Student: The target is a DUF4926 domain-containing protein from Cyanophyceae, with this sequence: MNETIKLLDVVALTEDLPEVNLYRGQVGTIVEILAGGKAFEVEFCDPSGRTYESLGLQPEQFIVLYFAPVSRAYSSFQVNEPR

The binder is a nanobody that starts as: DVQLVESGGGLVQAGGSLRVSCAASGRTFSIIVMGWFRQAPGKEREFVAAILGFDDKTYYADSVKGRFTISRDSAKNTVYLQMNSLKPEDTAVYYCAAAPYSSRRKLYRQGIYNYWGQGTQVTVSS

Tutor: All structures and binding outcomes here are computational predictions, and none has been measured.

Student: What happens with S30L in the binder's CDR1, plus S102L and R105N in CDR3?

Tutor: The mutant comes out behind in the prediction, so the starting design remains the parent sequence. In it, Ser30 grazes target Gln58, Ser102 makes a backbone-to-backbone hydrogen bond with target Gly56, and Arg105 forms a salt bridge with target Glu53. The mutant cannot be placed reliably. Losing the positive charge may contribute, but the three mutations cannot be separated.

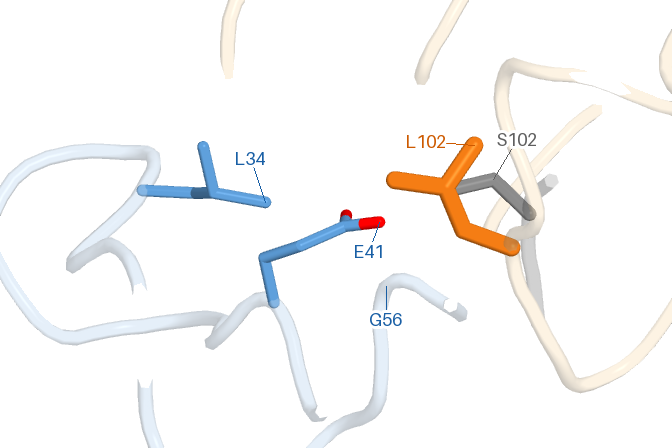
S102L laid onto the parent's pose near target Leu34, Glu41 and Gly56, with the old side chain gray, the new one orange and target residues blue. Only one of the repeated predictions is pictured each time, with dashes for its possible hydrogen bonds; only those that persist from model to model count as bonds in the text.

Student: What about Y101F and N114Q, both in CDR3?

Tutor: The modelled interface improves greatly, and this becomes the parent sequence. Phe101 lies against target Leu17, Val20 and Leu55, just as tyrosine does. Gln114 still rests on target Glu19 but lacks asparagine's hydrogen bond to it. Removing a hydroxyl may suit that nonpolar patch, since burying an unpaired polar group is costly, though either mutation could be responsible.

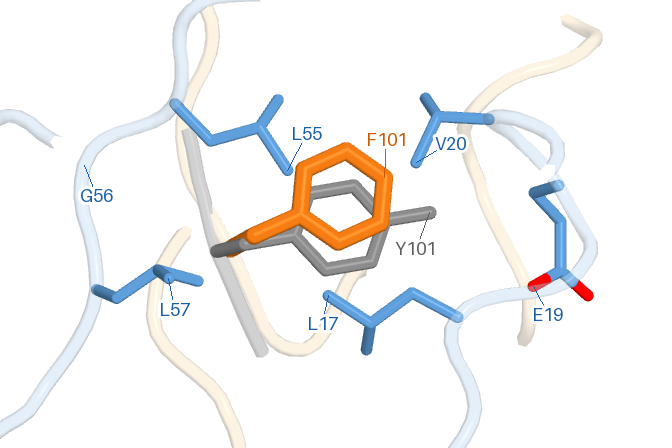
Y101F among target Leu17, Val20 and Leu55.

Student: And S103M, further along CDR3?

Tutor: That is a large predicted loss. Ser103 only brushes target Ser54 and Leu55, yet with methionine no dependable binding arrangement emerges. Such light contacts do not explain the size of the effect. Serine stays.

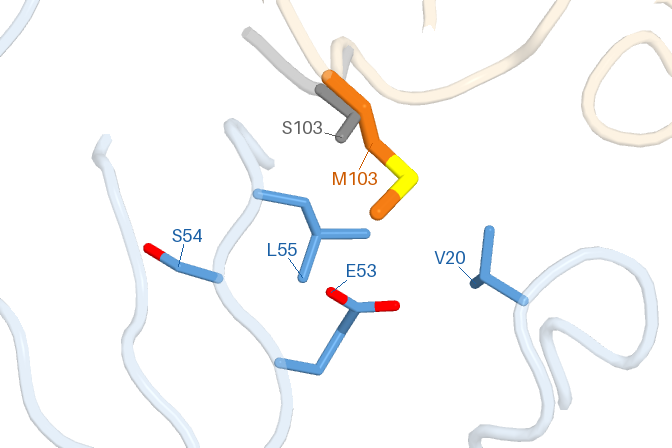
S103M beside target Glu53, Ser54 and Leu55.

Student: How does R104A fare, in the same loop?

Tutor: It is a far poorer predicted binder. Arg104 forms a salt bridge with target Glu32, whereas the short, neutral alanine makes no lasting contact. Binder Ser30 gains a backbone hydrogen bond to target Gln58, and binder Arg105 a salt bridge to target Glu53, but these apparently cannot compensate. Arg104 is kept.

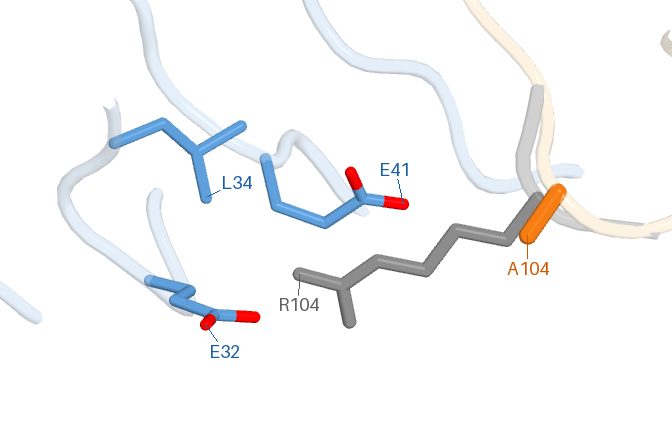
R104A near target Glu32, Leu34 and Glu41.

Student: What does S102H do?

Tutor: The modelled interface deteriorates sharply, so serine remains. The parent's backbone bonds to target Gly56 here, while the mutant's placement is uncertain. Histidine has the same backbone groups, so perhaps its ring fits poorly where the two chains approach so closely.

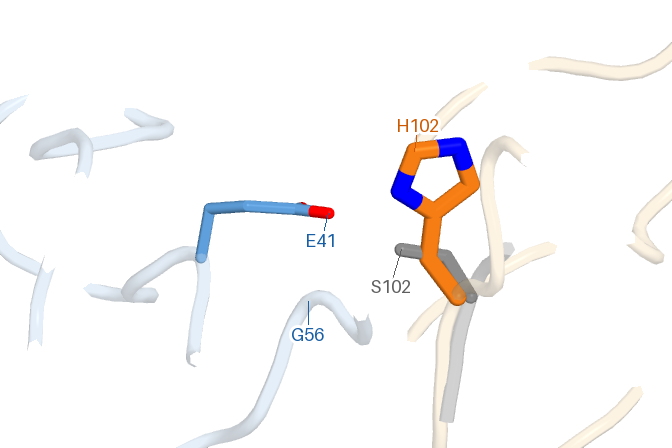
S102H next to target Glu41 and Gly56.

Student: And R104H?

Tutor: It falls far behind in the prediction and is dropped. No convincing complex forms in the model. Histidine is shorter than arginine and mostly uncharged at neutral pH, so it probably cannot replace the salt bridge to target Glu32. That agrees with the alanine result.

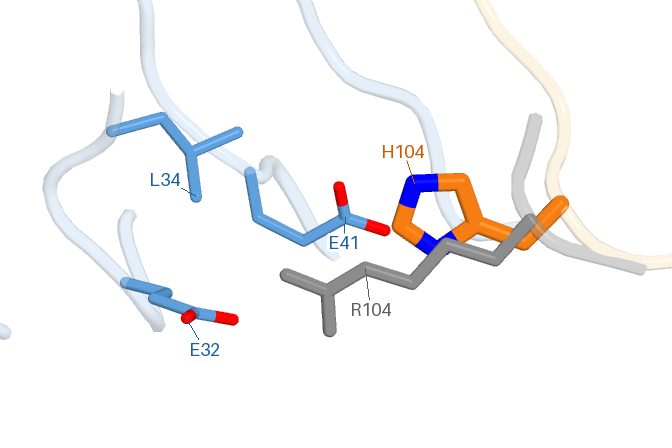
R104H with target Glu32, Leu34 and Glu41.

Student: Suppose F29L in CDR1 comes with F101L and S103N?

Tutor: The predicted loss is large, and the parent sequence stands. There, the backbone of Phe29 bonds to target Gln58, Phe101 covers the target's nonpolar patch, and Ser103 skims target Ser54 and Leu55. The mutant has no reliable placement. Leucine may cover the patch less well than a ring, but no single mutation can be blamed.

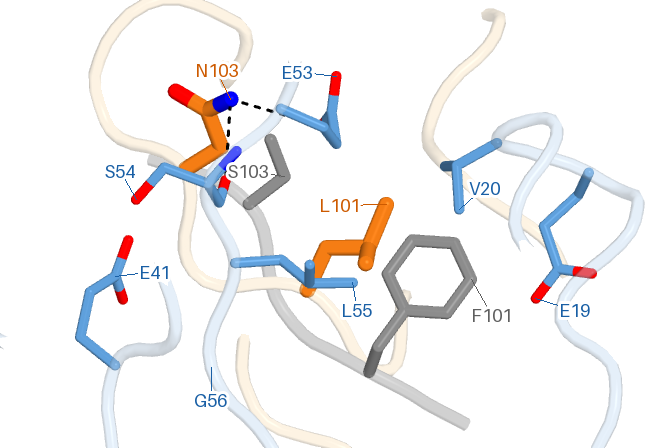
F101L and S103N near target Val20, Ser54 and Leu55.

Student: What about F54Q in CDR2, with S102G?

Tutor: This is a much poorer predicted binder, and neither mutation is kept. In the parent, Phe54 sits on a second nonpolar patch, target Leu34, Ala35 and Ala39, and Ser102 bonds to target Gly56. Where the mutant sits is unclear. Polar glutamine may match that patch badly, and glycine may loosen the bonded backbone.

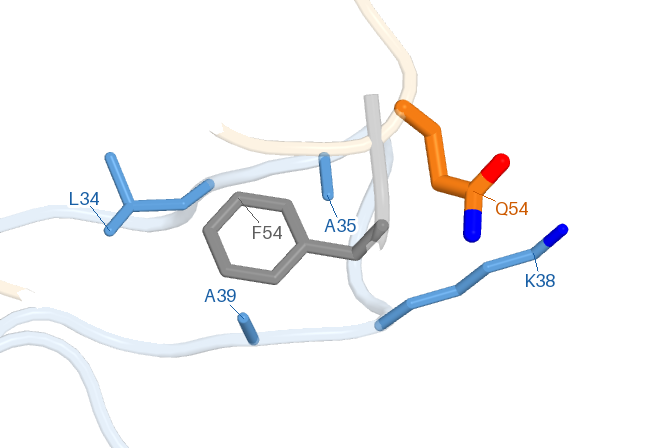
F54Q beside target Leu34, Ala35 and Ala39.

Student: And F29Y, F101R and I112M together?

Tutor: They come out far behind in the prediction and are set aside. Ile112, in CDR3, only grazes target Glu19 and Val20, while binder Phe29 and Phe101 make the contacts just described. The mutant's contacts cannot be read with confidence. A charged arginine facing target Leu17, Val20 and Leu55 is a plausible cause, though it is not isolated.

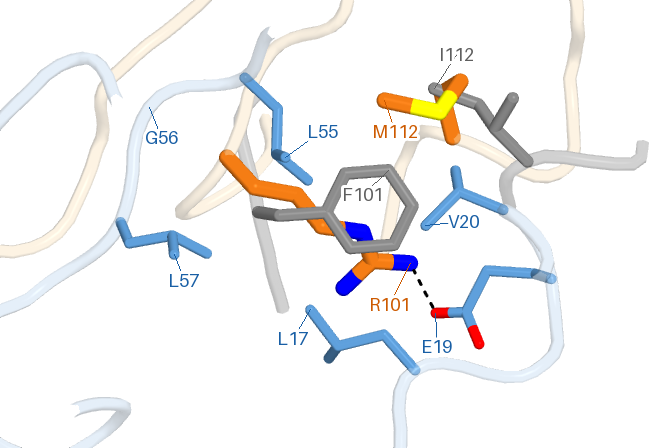
F101R and I112M near target Leu17, Glu19, Val20 and Leu55.

Student: How about F101W with R104K?

Tutor: The modelled interface deteriorates greatly, leaving the parent sequence in place. The binder shifts: Trp101 leaves the Leu17 patch for target Leu34 and a backbone bond with target Gly56. Lys104 pairs with target Glu43 instead of Glu32 and leans on target Ser54. Binder Arg27, Phe54 and Asp55 newly meet target Pro18, Gln58 and Ala35, respectively. Meanwhile, binder Phe29 loses its bond to target Gln58, and binder Ile32 comes away from target Leu57 and Gln58. Keeping a ring and a positive charge is evidently not enough to preserve the fit.

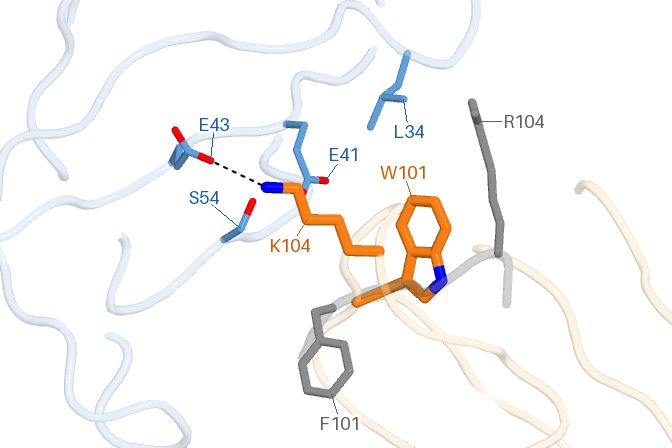
F101W and R104K near target Leu34, Glu43 and Ser54, with the old binder laid onto the new pose.

Student: What comes of S30D and I32S in CDR1, with R104S?

Tutor: A large predicted loss, so none carries forward. The mutant finds no trustworthy position. It gives up the Ile32 side chain that lies on target Leu57 and Gln58, along with the arginine that pairs with target Glu32. It also adds a negative charge where Ser30 brushes target Gln58. The earlier single mutants suggest that losing Arg104 could suffice.

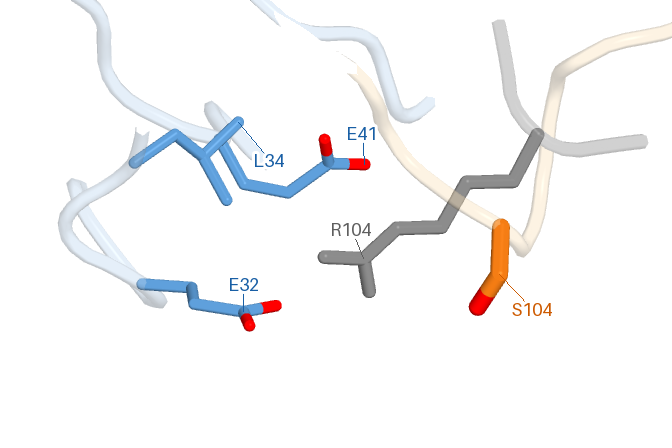
R104S near target Glu32, Leu34 and Glu41.

Student: And F101Y, G111Q and Q114N, all in CDR3?

Tutor: The mutant is a far poorer predicted binder and is discarded. Tyr101 touches the same nonpolar residues as phenylalanine, position 111 grazes target Glu19 either way, and Asn114 regains its hydrogen bond to Glu19. This supports the Phe101 and Gln114 pair, although G111Q clouds the comparison. An extra hydrogen bond does not guarantee a predicted gain.

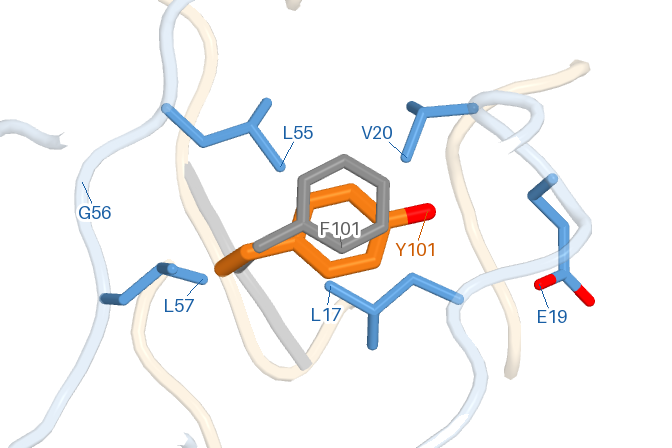
F101Y among target Leu17, Val20 and Leu55.

Student: What does F54Y do?

Tutor: It comes out ahead in the prediction and joins the parent sequence. Tyr54 covers target Leu34, Ala35 and Ala39 as phenylalanine does. The ring's packing survives, but no new contact explains why the hydroxyl helps.

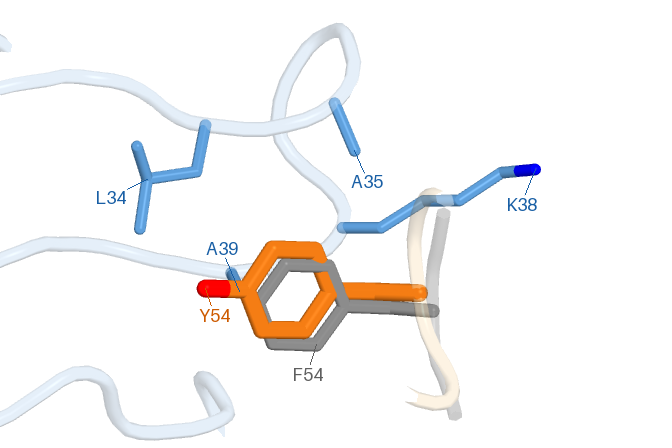
F54Y beside target Leu34, Ala35 and Ala39.

Student: What about F101L, R104H and G111L?

Tutor: The modelled interface deteriorates badly, and all three are dropped. The parent has Phe101 on its nonpolar patch, Arg104 paired with target Glu32, and Gly111 just reaching target Glu19. The mutant cannot be positioned with any certainty. R104H is already damaging alone, so this says little about either leucine.

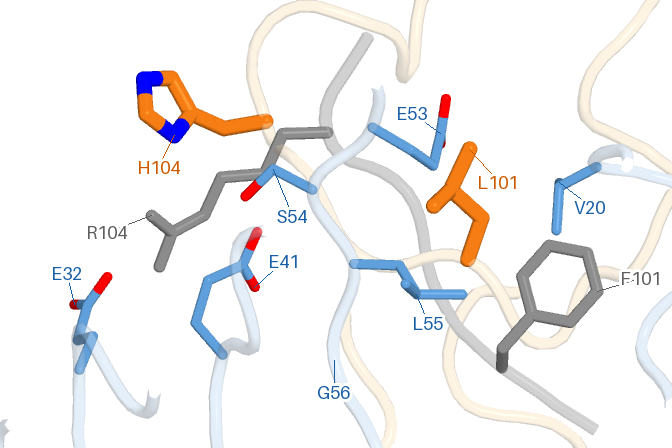
F101L and R104H near target Val20, Glu32, Glu41 and Leu55.

Student: And F29S?

Tutor: That is a predicted gain, and the parent sequence takes it on. Ser29 keeps the hydrogen bond to target Gln58, which uses the binder's backbone and so needs no aromatic ring. That suggests why phenylalanine is dispensable, though not why serine is favored.

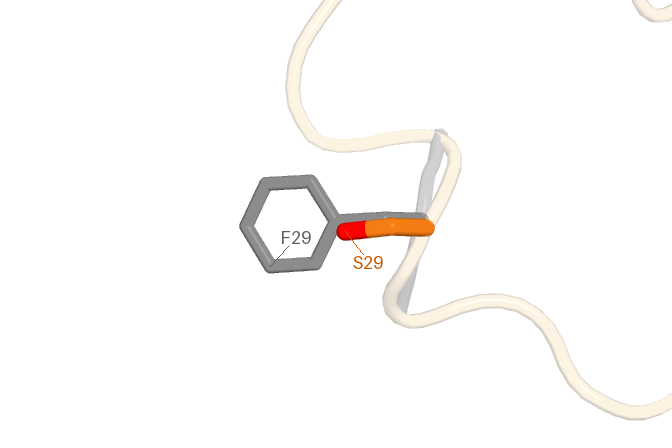
F29S, with no target residue close enough to be drawn.

Student: How do I32L, L52I and S102V fare together?

Tutor: They make a better predicted binder, which becomes the parent sequence. Leu32 keeps the contact with target Leu57 and Gln58, position 52 in CDR2 has no consistent target contact either way, and Val102 retains the backbone bond to target Gly56. Binder Phe101 now also reaches target Glu19, and binder Arg104 adds a salt bridge to target Glu41. Valine favors an extended backbone and might steady CDR3 against the target's strand, but the credit belongs to the set.

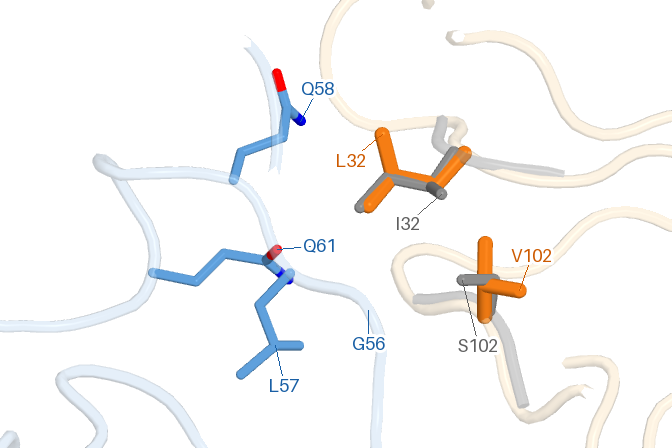
I32L and S102V beside target Gly56, Leu57 and Gln58.

Student: What happens with L32S, F101I and K106H?

Tutor: The mutant lands far behind in the prediction and is not kept. Ser32 trades packing against target Leu57 and Gln58 for a hydrogen bond to Gln58. Ile101 still meets target Leu17, Glu19 and Val20, but touches Leu57 in place of Leu55. In CDR3, Lys106 has a salt bridge to target Glu53, whereas histidine only skims Glu53 and Val20. Altered packing and lost charge could both matter.

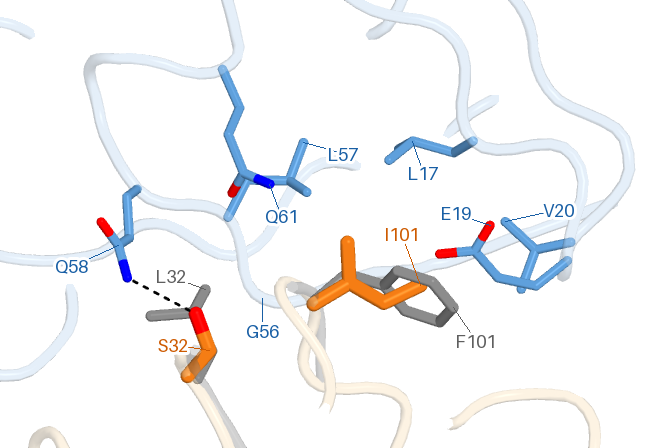
F101I and L32S near target Leu17, Val20, Leu57 and Gln58.

Student: And S103K with I112Q?

Tutor: It is a predicted loss, so the parent sequence holds. Where serine only brushes the surface, Lys103 forms a salt bridge with target Glu53 and lies against target Leu55. However, binder Lys106 loses its own bridge to Glu53, and binder Phe101 loses target Leu17. Gln112 also lacks isoleucine's light touch on target Glu19 and Val20. The two lysines may compete for one partner, although I112Q could contribute.

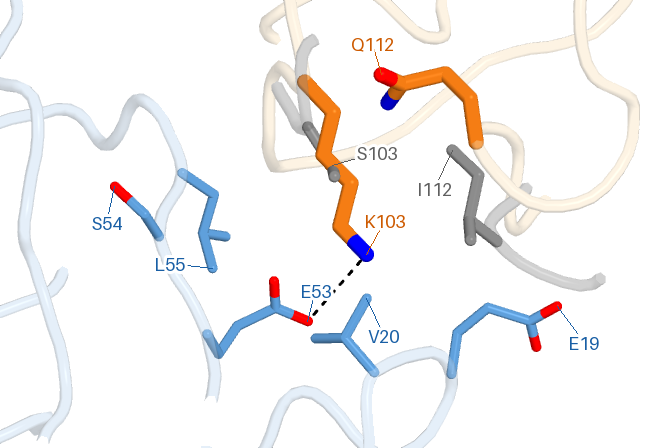
S103K and I112Q near target Glu19, Val20, Glu53 and Leu55.

Student: Which design is best overall?

Tutor: The one carrying F29S, I32L, L52I, F54Y, Y101F, S102V and N114Q. It is a far better predicted binder than the starting design, and its interface is modelled with confidence. Its sequence is: DVQLVESGGGLVQAGGSLRVSCAASGRTSSILVMGWFRQAPGKEREFVAAIIGYDDKTYYADSVKGRFTISRDSAKNTVYLQMNSLKPEDTAVYYCAAAPFVSRRKLYRQGIYQYWGQGTQVTVSS

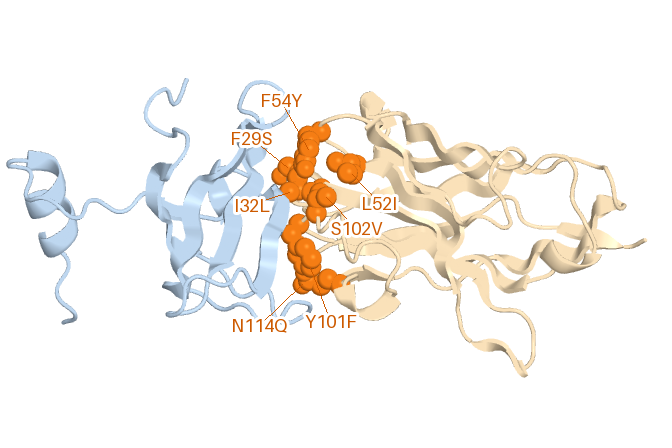
The whole final complex, with the target pale blue, the binder pale orange and side chains that differ from the start as orange spheres.

Student: So what does this target want from a binder?

Tutor: The predictions favor aromatic rings on two nonpolar patches: binder Phe101 on target Leu17, Val20 and Leu55, and binder Tyr54 on target Leu34, Ala35 and Ala39. Alongside them, an aliphatic side chain such as binder Leu32 covers target Leu57 and Gln58, and binder Gln114 rests on target Glu19. They also favor well-placed positive charge in CDR3, most clearly Arg104 facing target Glu32 and Glu41, with binder Arg105 and Lys106 facing target Glu53.

Backbone hydrogen bonds join binder Ser29, Pro100 and Val102 to target Gln58, Gln61 and Gly56, respectively. Compact side chains suit 29 and 102, and serine is the safest choice at 103.

The clearest things to avoid in the predictions are alanine or histidine at binder position 104, histidine at 102 and methionine at 103. Replacing Phe101, or putting serine at 32 or glutamine at 54, also looks unfavorable, though that evidence comes only from combined mutations.